# Substitutions in a nanobody designed against an ArsR family regulator

The target was a DNA-binding transcriptional regulator of the ArsR family, from Actinomycetes.

Target sequence: MTQHTATRDTAPGAPGPEASGAARCPADGTVPGQDGQDGQEVAELSPAVHAFLKALASPARQRVMLLFARGAELTVGQVAEATGLAQPRASEQLAELRRGGILTSRKDGKTVLHRADKRASAAALAELQAYLQHCC

Starting nanobody, numbered sequentially along the chain: EVQLLESGGGEVQPGGSLRLSCAASGFTSDYLFQSWYRQAPGKQREWVSVILRTGGTMYAESVKGRFTISRDNAKNTLYLQMSSLRAEDTAVYYCAKASQSRSGSAYTYWGQGTLVTVKP

Modelled complex:
């Protein structure tokens, strides 16, 4: 008798291009390194790692990330419901998490489902770790 | 058929306590999260708290430290322990339960609500 609510979630627009998670140093051979890393060209952190760090640095987004434990897949509407965010704001947080490689999305019929992107996250972490080991 | 039934509402003096219950029937054990919302007369529905599949909890800033969400999976029941109640906590309280997403459909189910009145 009493099922009154069905939530239909409209997907945000297509995500922007995802940058590679691994650091790629352009190599032209001009200045060899010194110790143990000869010939490796070093660069600042990639745009992918920058986006990852930016996405991770928000306590609000950290709370949103907790929803995706154990392989959960959620719509924008479900994220809004779980966190109390208005749907446009939930959509903005999810877009930032996708740009940072923390989440990915897929279409399932008319619905966009978000889930953790373990591979992209691991790649960003690996690049960050390599950077810190060489410069610090 | 999926049903959510809230109970435990009533009148209470400021500083008092109430425990709300939300009994679920017709659900499988698979869900994404369960939550409480509230709606004061003439106001928009306001998120109060959530409990995740992992058991992790989150609270609106206005209730943090006073309200505790919990569940008993064996009884399919969600709880909200409310303490240090204030006049601004007066509202109809709704429970919600989000199903795991499926192809082309994602559902959150809502109860009919239970009224909490904190008298001056």
């Amino acid at each position: 008798m009493t099922q009154h609510t069905a939530t239909r979630d409209t997907a945000p627009g297509a995500p922007g291009p995802e940058a590679s998670g691994a650091a790629r140093c352009p190599a032209d051979g001009t200045v060899p390194g010194q110790d143990g890393q000869d010939g490796q060209e070093v660069a600042e952190l990639s745009p992918a790692v920058h986006a990852f760090l930016k996405a991770l640095a928000s306590p609000a987004r950290q709370r949103v990330m907790l929803l995706f434990a154990r392989g959960a897949e959620l719509t924008v509407g479900q994220v809004a419901e779980a966190t109390g965010l208005a749907q446009p704001r939930a959509s903005e947080q999810l877009a930032e998490l996708r740009r940072g490689g923390i989440l990915t999305s897929r279409k399932d019929g008319k619905t966009v489902l978000h889930r953790a992107d373990k591979r992209a996250s691991a790649a960003a972490l690996a690049e960050l770790q390599a950077y810190l080991q060489h410069c610090c | 058929e999926v049903q959510l039934l809230e109970s435990g509402g009533g009148e209470v003096q400021p500083g008092g306590s109430l425990r709300l219950s939300c009994a679920a029937s017709g659900f499988t054990s698979d869900y994404l999260f369960q939550s409480w919302y509230r709606q004061a007369p003439g106001k928009q529905r306001e998120w109060v708290s959530v409990i995740l599949r992992t058991g992790g909890t989150m609270y609106a800033e206005s209730v943090k430290g006073r309200f505790t969400i919990s569940r008993d999976n064996a009884k399919n029941t969600l709880y909200l322990q409310m303490s240090s109640l204030r006049a601004e906590d007066t509202a109809v309280y709704y429970c919600a339960k989000a199903s795991q997403s499926r192809s082309g459909s994602a559902y959150t189910y809502w109860g009919q609500g239970t009224l909490v009145t904190v008298k001056p």

All structures and binding effects here were predicted from computer models of the interface, not measured.

## Trial 1: S105G

The binder's S105, in CDR3, only grazed the target's T111. Replacing it with glycine was predicted to be beneficial, and the variant became the reference, the best design so far and the basis for further substitutions.

G105 made no consistent contact with the target, so the contacts did not explain the gain. Glycine allows backbone angles that other residues disfavor, which may have helped the loop settle.

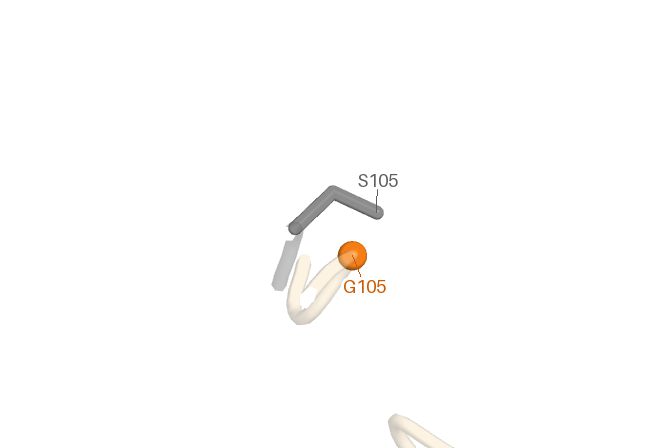
The S105G site, with the old residue in gray and the new in orange; target residues, blue in these close-ups, are too distant to appear here. The close-ups each come from a single predicted structure, whose polar contacts are dashed; the description keeps to bonds found in a majority of the models.

## Trial 2: G56I

G56, in the binder's CDR2, had no lasting contact with the target. Isoleucine here was predicted to be strongly beneficial and was carried forward.

I56 rested against the target's L66, and the binder's M58 now reached that leucine too. The likely reason for the gain was that these side chains together covered a hydrophobic patch on a target helix that glycine had left open.

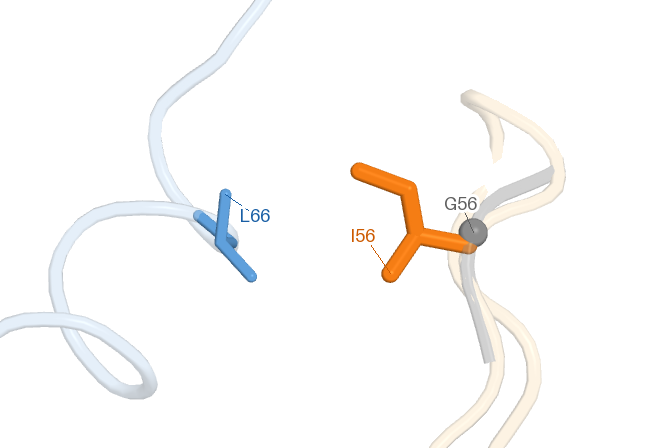
G56I beside the target's L66.

## Trial 3: S103R

In CDR3, S103 brushed the target's D108. The change to arginine was predicted to be neutral, leaving the reference unchanged.

Although arginine can form a salt bridge with aspartate, R103 had only the same marginal contact with D108. Putting opposite charges near each other was apparently not enough to make them pair.

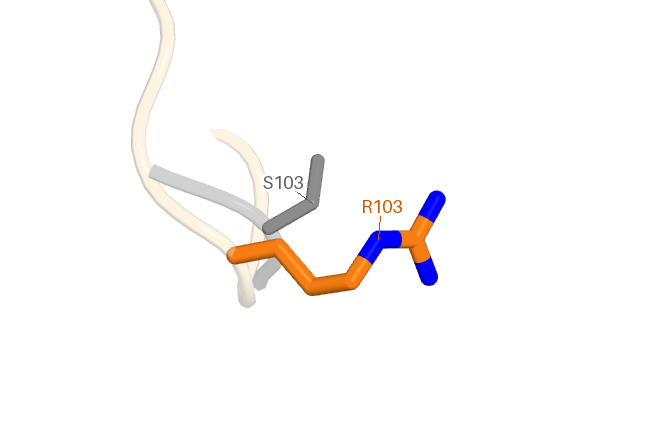
S103R, with no target residue near enough to be shown.

## Trial 4: T108V

The binder's T108, also in CDR3, lay against the target's E81 and formed a hydrogen bond with it. Valine was predicted to be strongly deleterious and was not kept.

V108 still touched E81, but the hydrogen bond was gone. Valine has nearly the shape of threonine, with a methyl group in place of the hydroxyl, so the comparison pointed to the hydroxyl as the valuable part.

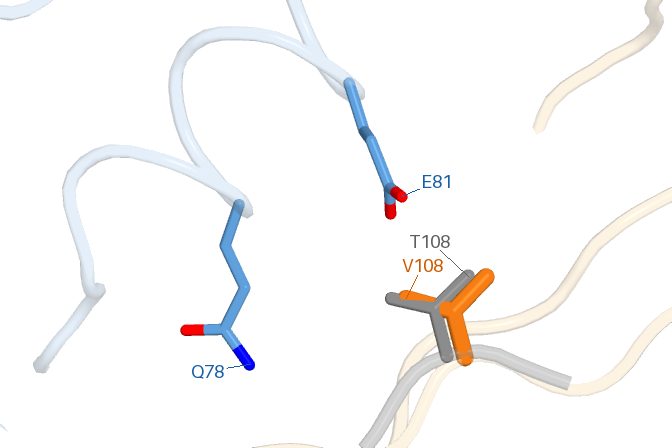
T108V with the target's Q78 and E81.

## Trial 5: Q34E

Q34, in the binder's CDR1, did not engage the target in any sustained way. Glutamate in its place was predicted to be neutral, and the reference kept its glutamine.

E34 also stayed out of the interface, where its added negative charge presumably had little to attract or repel.

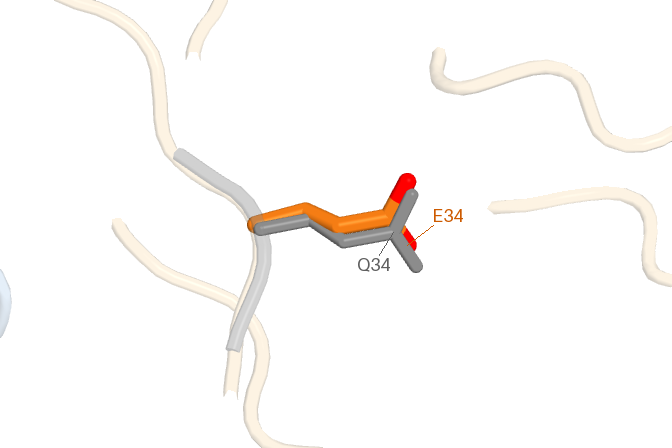
The Q34E site, with no target residue in drawing range.

## Trial 6: Y107P

Y107 in CDR3 made only glancing contact with the target's Q78. Swapping it for proline was predicted to be neutral, so the reference stood.

P107 had no regular contact with the target. Nearby, the binder's A106 lost its packing against Q78 and T108 its packing against E81, while the backbone of G104 gained a hydrogen bond to the target's D108. These shifts may have roughly cancelled.

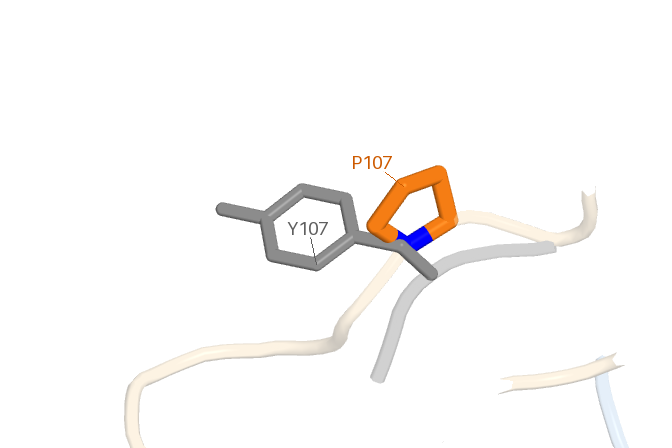
Y107P, with no target residue close enough to appear.

## Trial 7: Y107F

This substitution removed the hydroxyl from the same tyrosine, at the fringe of the target's Q78. It too was predicted to be neutral and was not retained.

F107 skimmed Q78 much as tyrosine had. Together with the proline result, this suggested that neither the hydroxyl nor the ring contributed much.

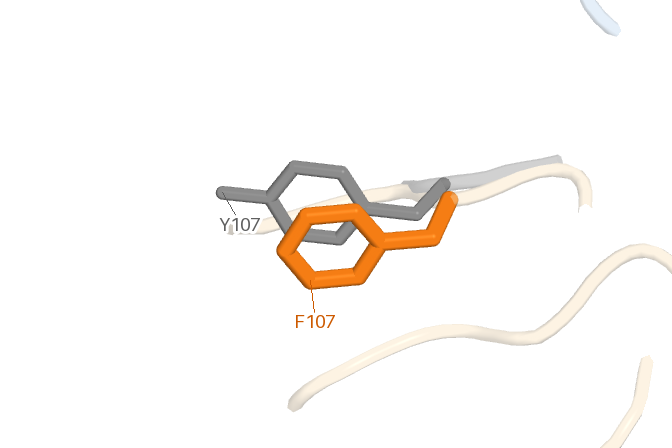
Y107F, again without a target residue near enough to draw.

## Trial 8: L52W

L52, in CDR2, nestled against the target's L66 and L67. Enlarging it to tryptophan was predicted to be deleterious, and leucine stayed.

W52 contacted the target's R63, L67 and A82 and hydrogen-bonded to the A82 backbone, but no longer touched L66. In the binder's framework, Y37 lost its hydrogen bond to the E81 backbone, and W47 switched from the backbone of A82 to that of E81. The binder's R53 also came close to the target's R70, another positive charge. The bulky ring seemed to make its contacts at the expense of the surrounding fit.

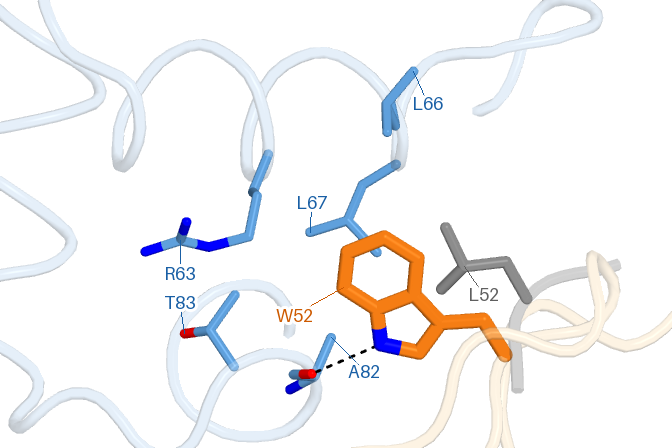
L52W among the target's R63, L66, L67, A82 and T83.

## Trial 9: I56L

The binder's I56, which covered the target's L66, was exchanged for its isomer leucine. The exchange was predicted to be deleterious and was dropped.

L56 still met L66, so no lost partner accounted for the difference. Isoleucine branches closer to the backbone, and that shape may have fitted the patch better or held the loop more firmly.

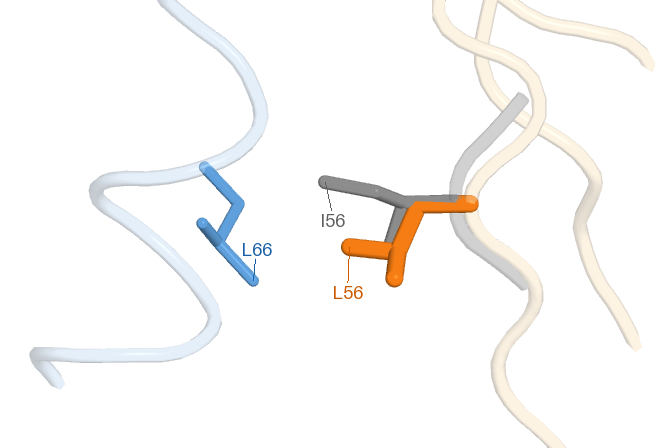
I56L next to the target's L66.

## Trial 10: T108A

Here alanine replaced T108, the CDR3 residue hydrogen-bonded to the target's E81. The effect was predicted to be strongly deleterious, and the reference was unchanged.

A108 had no stable contact with the target, and the binder's L32 also lost touch with the target's A72. As with valine, the simplest reading was that E81 needed a hydrogen-bond donor at this position.

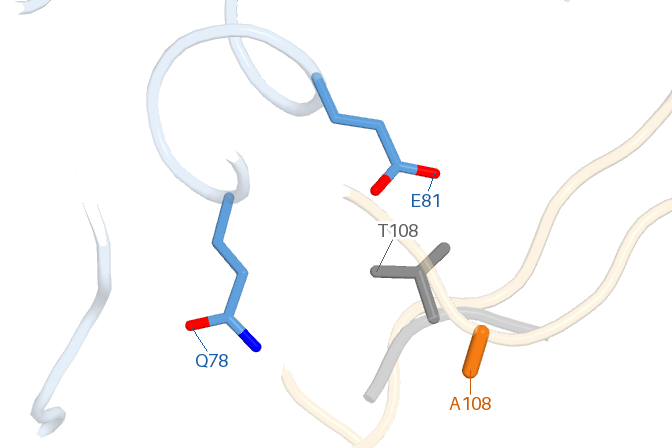
T108A with the target's Q78 and E81.

## Trial 11: T54F

T54 in CDR2 leaned on R70, in a target loop. Phenylalanine was predicted to be strongly deleterious here, so threonine remained.

F54 still touched R70, but contacts shifted elsewhere. The binder's L32 left the target's L74 and M58 left L66, while F33 picked up L74 and Y37 packed against E81. Such scattered changes suggested that accommodating the large ring had moved the whole binder into a poorer position.

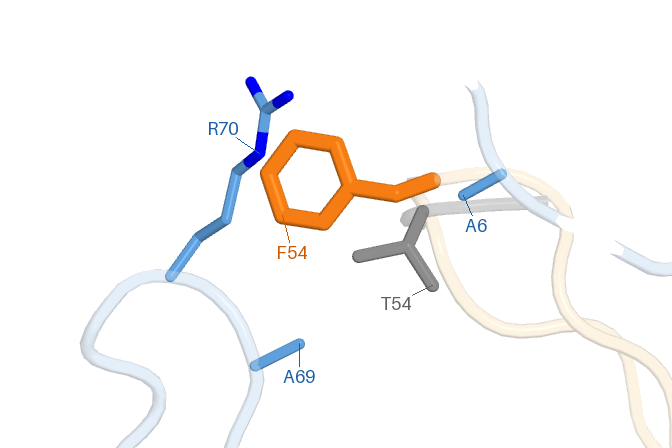
T54F, with the old binder overlaid on the new pose and the target's A6, A69 and R70 shown.

## Trial 12: Y107P/T108S

Two CDR3 neighbors changed together: Y107, which scarcely reached the target's Q78, and T108, which packed against and hydrogen-bonded to E81. The pair was predicted to be beneficial and became part of the reference.

S108 kept the hydrogen bond to E81 without threonine's packing. P107 made no persistent contact, and the binder's A106 came away from Q78. Proline alone had been neutral, so the gain probably came from serine or from the combination, though serine was not tested alone. Unlike valine and alanine, it preserved the hydroxyl.

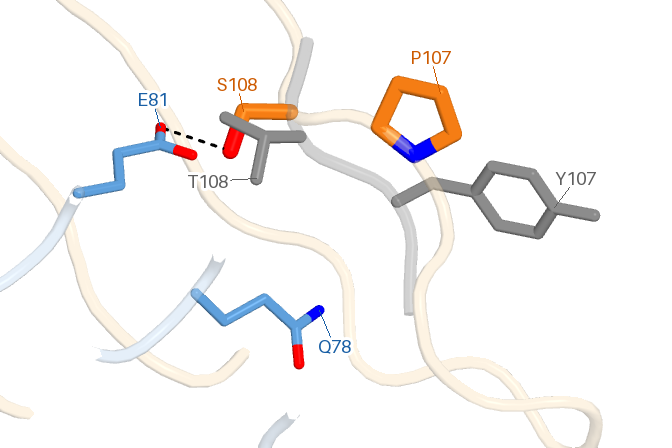
Y107P/T108S near the target's Q78 and E81.

## Trial 13: V50I

V50, in CDR2, sat against the target's A82. Isoleucine adds just one methylene group, yet it was predicted to be strongly deleterious and was not adopted.

I50 still contacted A82, but the binder's F33 lost its packing against the target's Q78. Valine probably filled the available space already, so even a little extra bulk could disturb its neighbors.

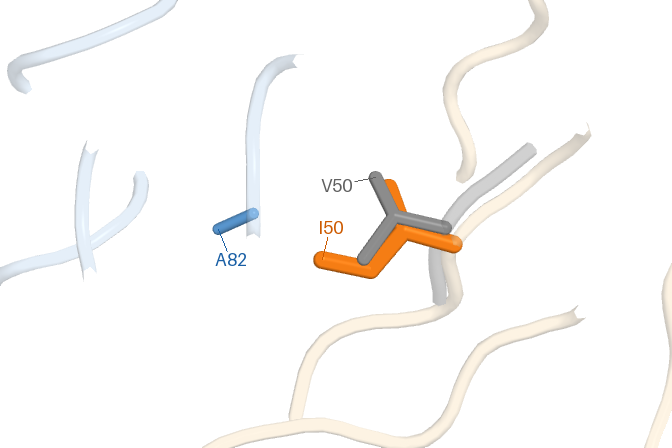
V50I beside the target's A82.

## Trial 14: T54N/I56L

This trial altered CDR2 at T54, which touched the target's R70, and at I56, which touched L66. The combination was predicted to be strongly deleterious, and the reference held.

The variant could not be placed reliably on the target, so its contacts could not be interpreted. I56L had been unfavorable on an earlier reference and may have contributed again, but the share due to T54N was unknown.

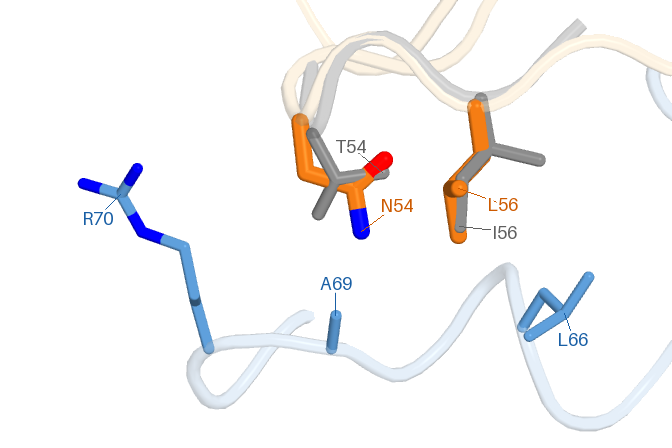
T54N/I56L with the target's L66, A69 and R70.

## Trial 15: R53F/S99V

R53 in CDR2 hydrogen-bonded to the backbone of the target's A69 and R70 and lay against A72, while S99 in CDR3 only brushed Q78. Replacing them with phenylalanine and valine was predicted to be strongly deleterious, and neither was kept.

F53 packed against A69 and R70 without those hydrogen bonds, and V99 remained peripheral. The binder's T54 lost R70 and M58 lost L66, although Q100 gained a hydrogen bond to the backbone of the target's E73. Losing arginine's hold on the target loop was a plausible cause, but neither substitution was tested separately.

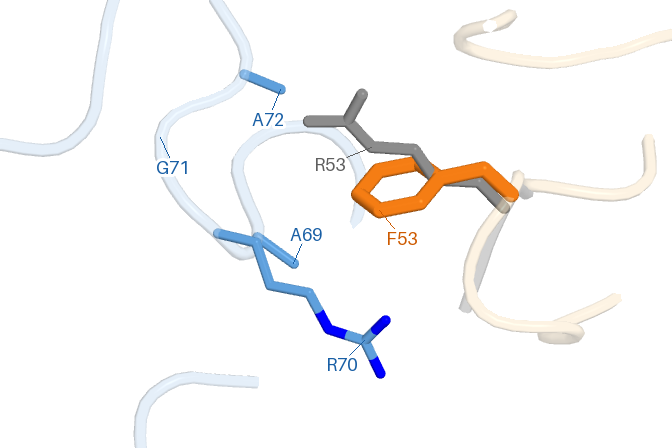
R53F alongside the target's A69, R70, G71 and A72.

## Trial 16: M58W

M58, in CDR2, lay across the target's R63 and L66. A tryptophan there was predicted to be deleterious, so methionine was retained.

W58 kept those partners and added L67. New hydrogen bonds also ran from the binder's W47 and Q100 to the target backbone at E81 and E73, respectively, and from the S99 backbone to the target's Q78. These added contacts did not explain the decline. A rigid ring may simply have fitted less comfortably than flexible methionine.

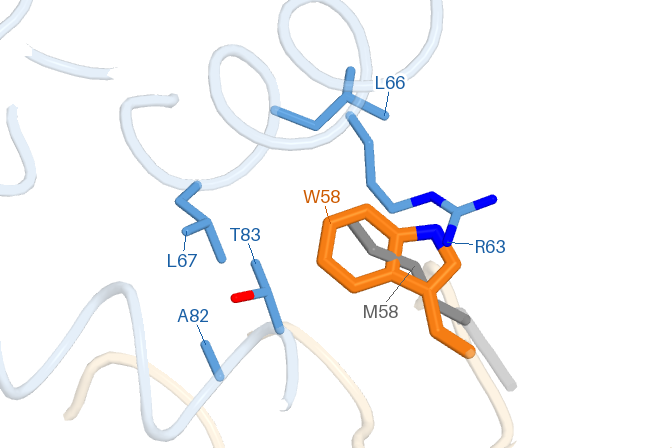
M58W among the target's R63, L66, L67, A82 and T83.

## The best design

The best design came from trial 12 and carried G56I/S105G/Y107P/T108S. Together these substitutions were predicted to be strongly beneficial relative to the start, and the interface was modelled with confidence.

Final sequence: EVQLLESGGGEVQPGGSLRLSCAASGFTSDYLFQSWYRQAPGKQREWVSVILRTGITMYAESVKGRFTISRDNAKNTLYLQMSSLRAEDTAVYYCAKASQSRSGGAPSYWGQGTLVTVKP

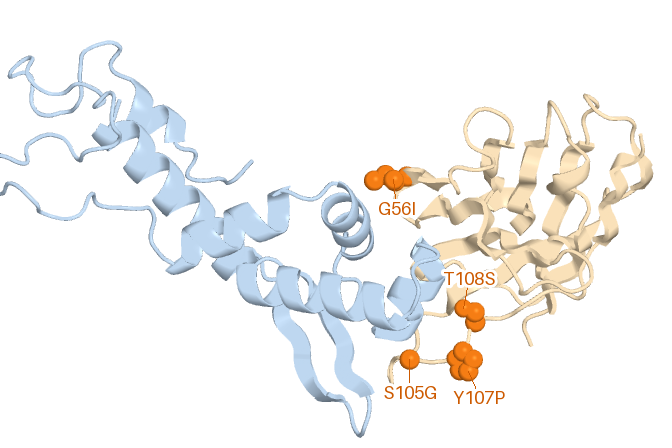
The final complex, with the target in pale blue, the binder in pale orange and the side chains that differ from the start as orange spheres.

## What this target wants from a binder

The predictions favored closely fitted hydrophobic side chains in CDR2. The binder's L52, I56 and M58 covered the target's helical patch of R63, L66 and L67, with isoleucine preferred over both glycine and leucine at 56. Against the target's A82, the smaller valine was favored over isoleucine at 50.

Polar contacts appeared to matter as well. The predictions favored a hydroxyl at binder position 108 for the target's E81, best supplied by serine next to P107. The best design also retained R53, bonded to the target backbone at A69 and R70, and the compact T54 beside R70.

The binder's L32 and F33, with framework residues Y37, W47 and W110, completed the interface over the target's A72, L74, Q78 and E81 through G84. These binder positions were never varied, so their preferences remained unknown. Substitutions at 34, 103 and 107 alone made little difference, while glycine was favored at 105.

The changes to avoid, by these predictions, were extra bulk at binder positions 50, 52, 54 and 58, loss of the hydroxyl at 108, and possibly loss of R53. Additional contacts did not by themselves make a better design.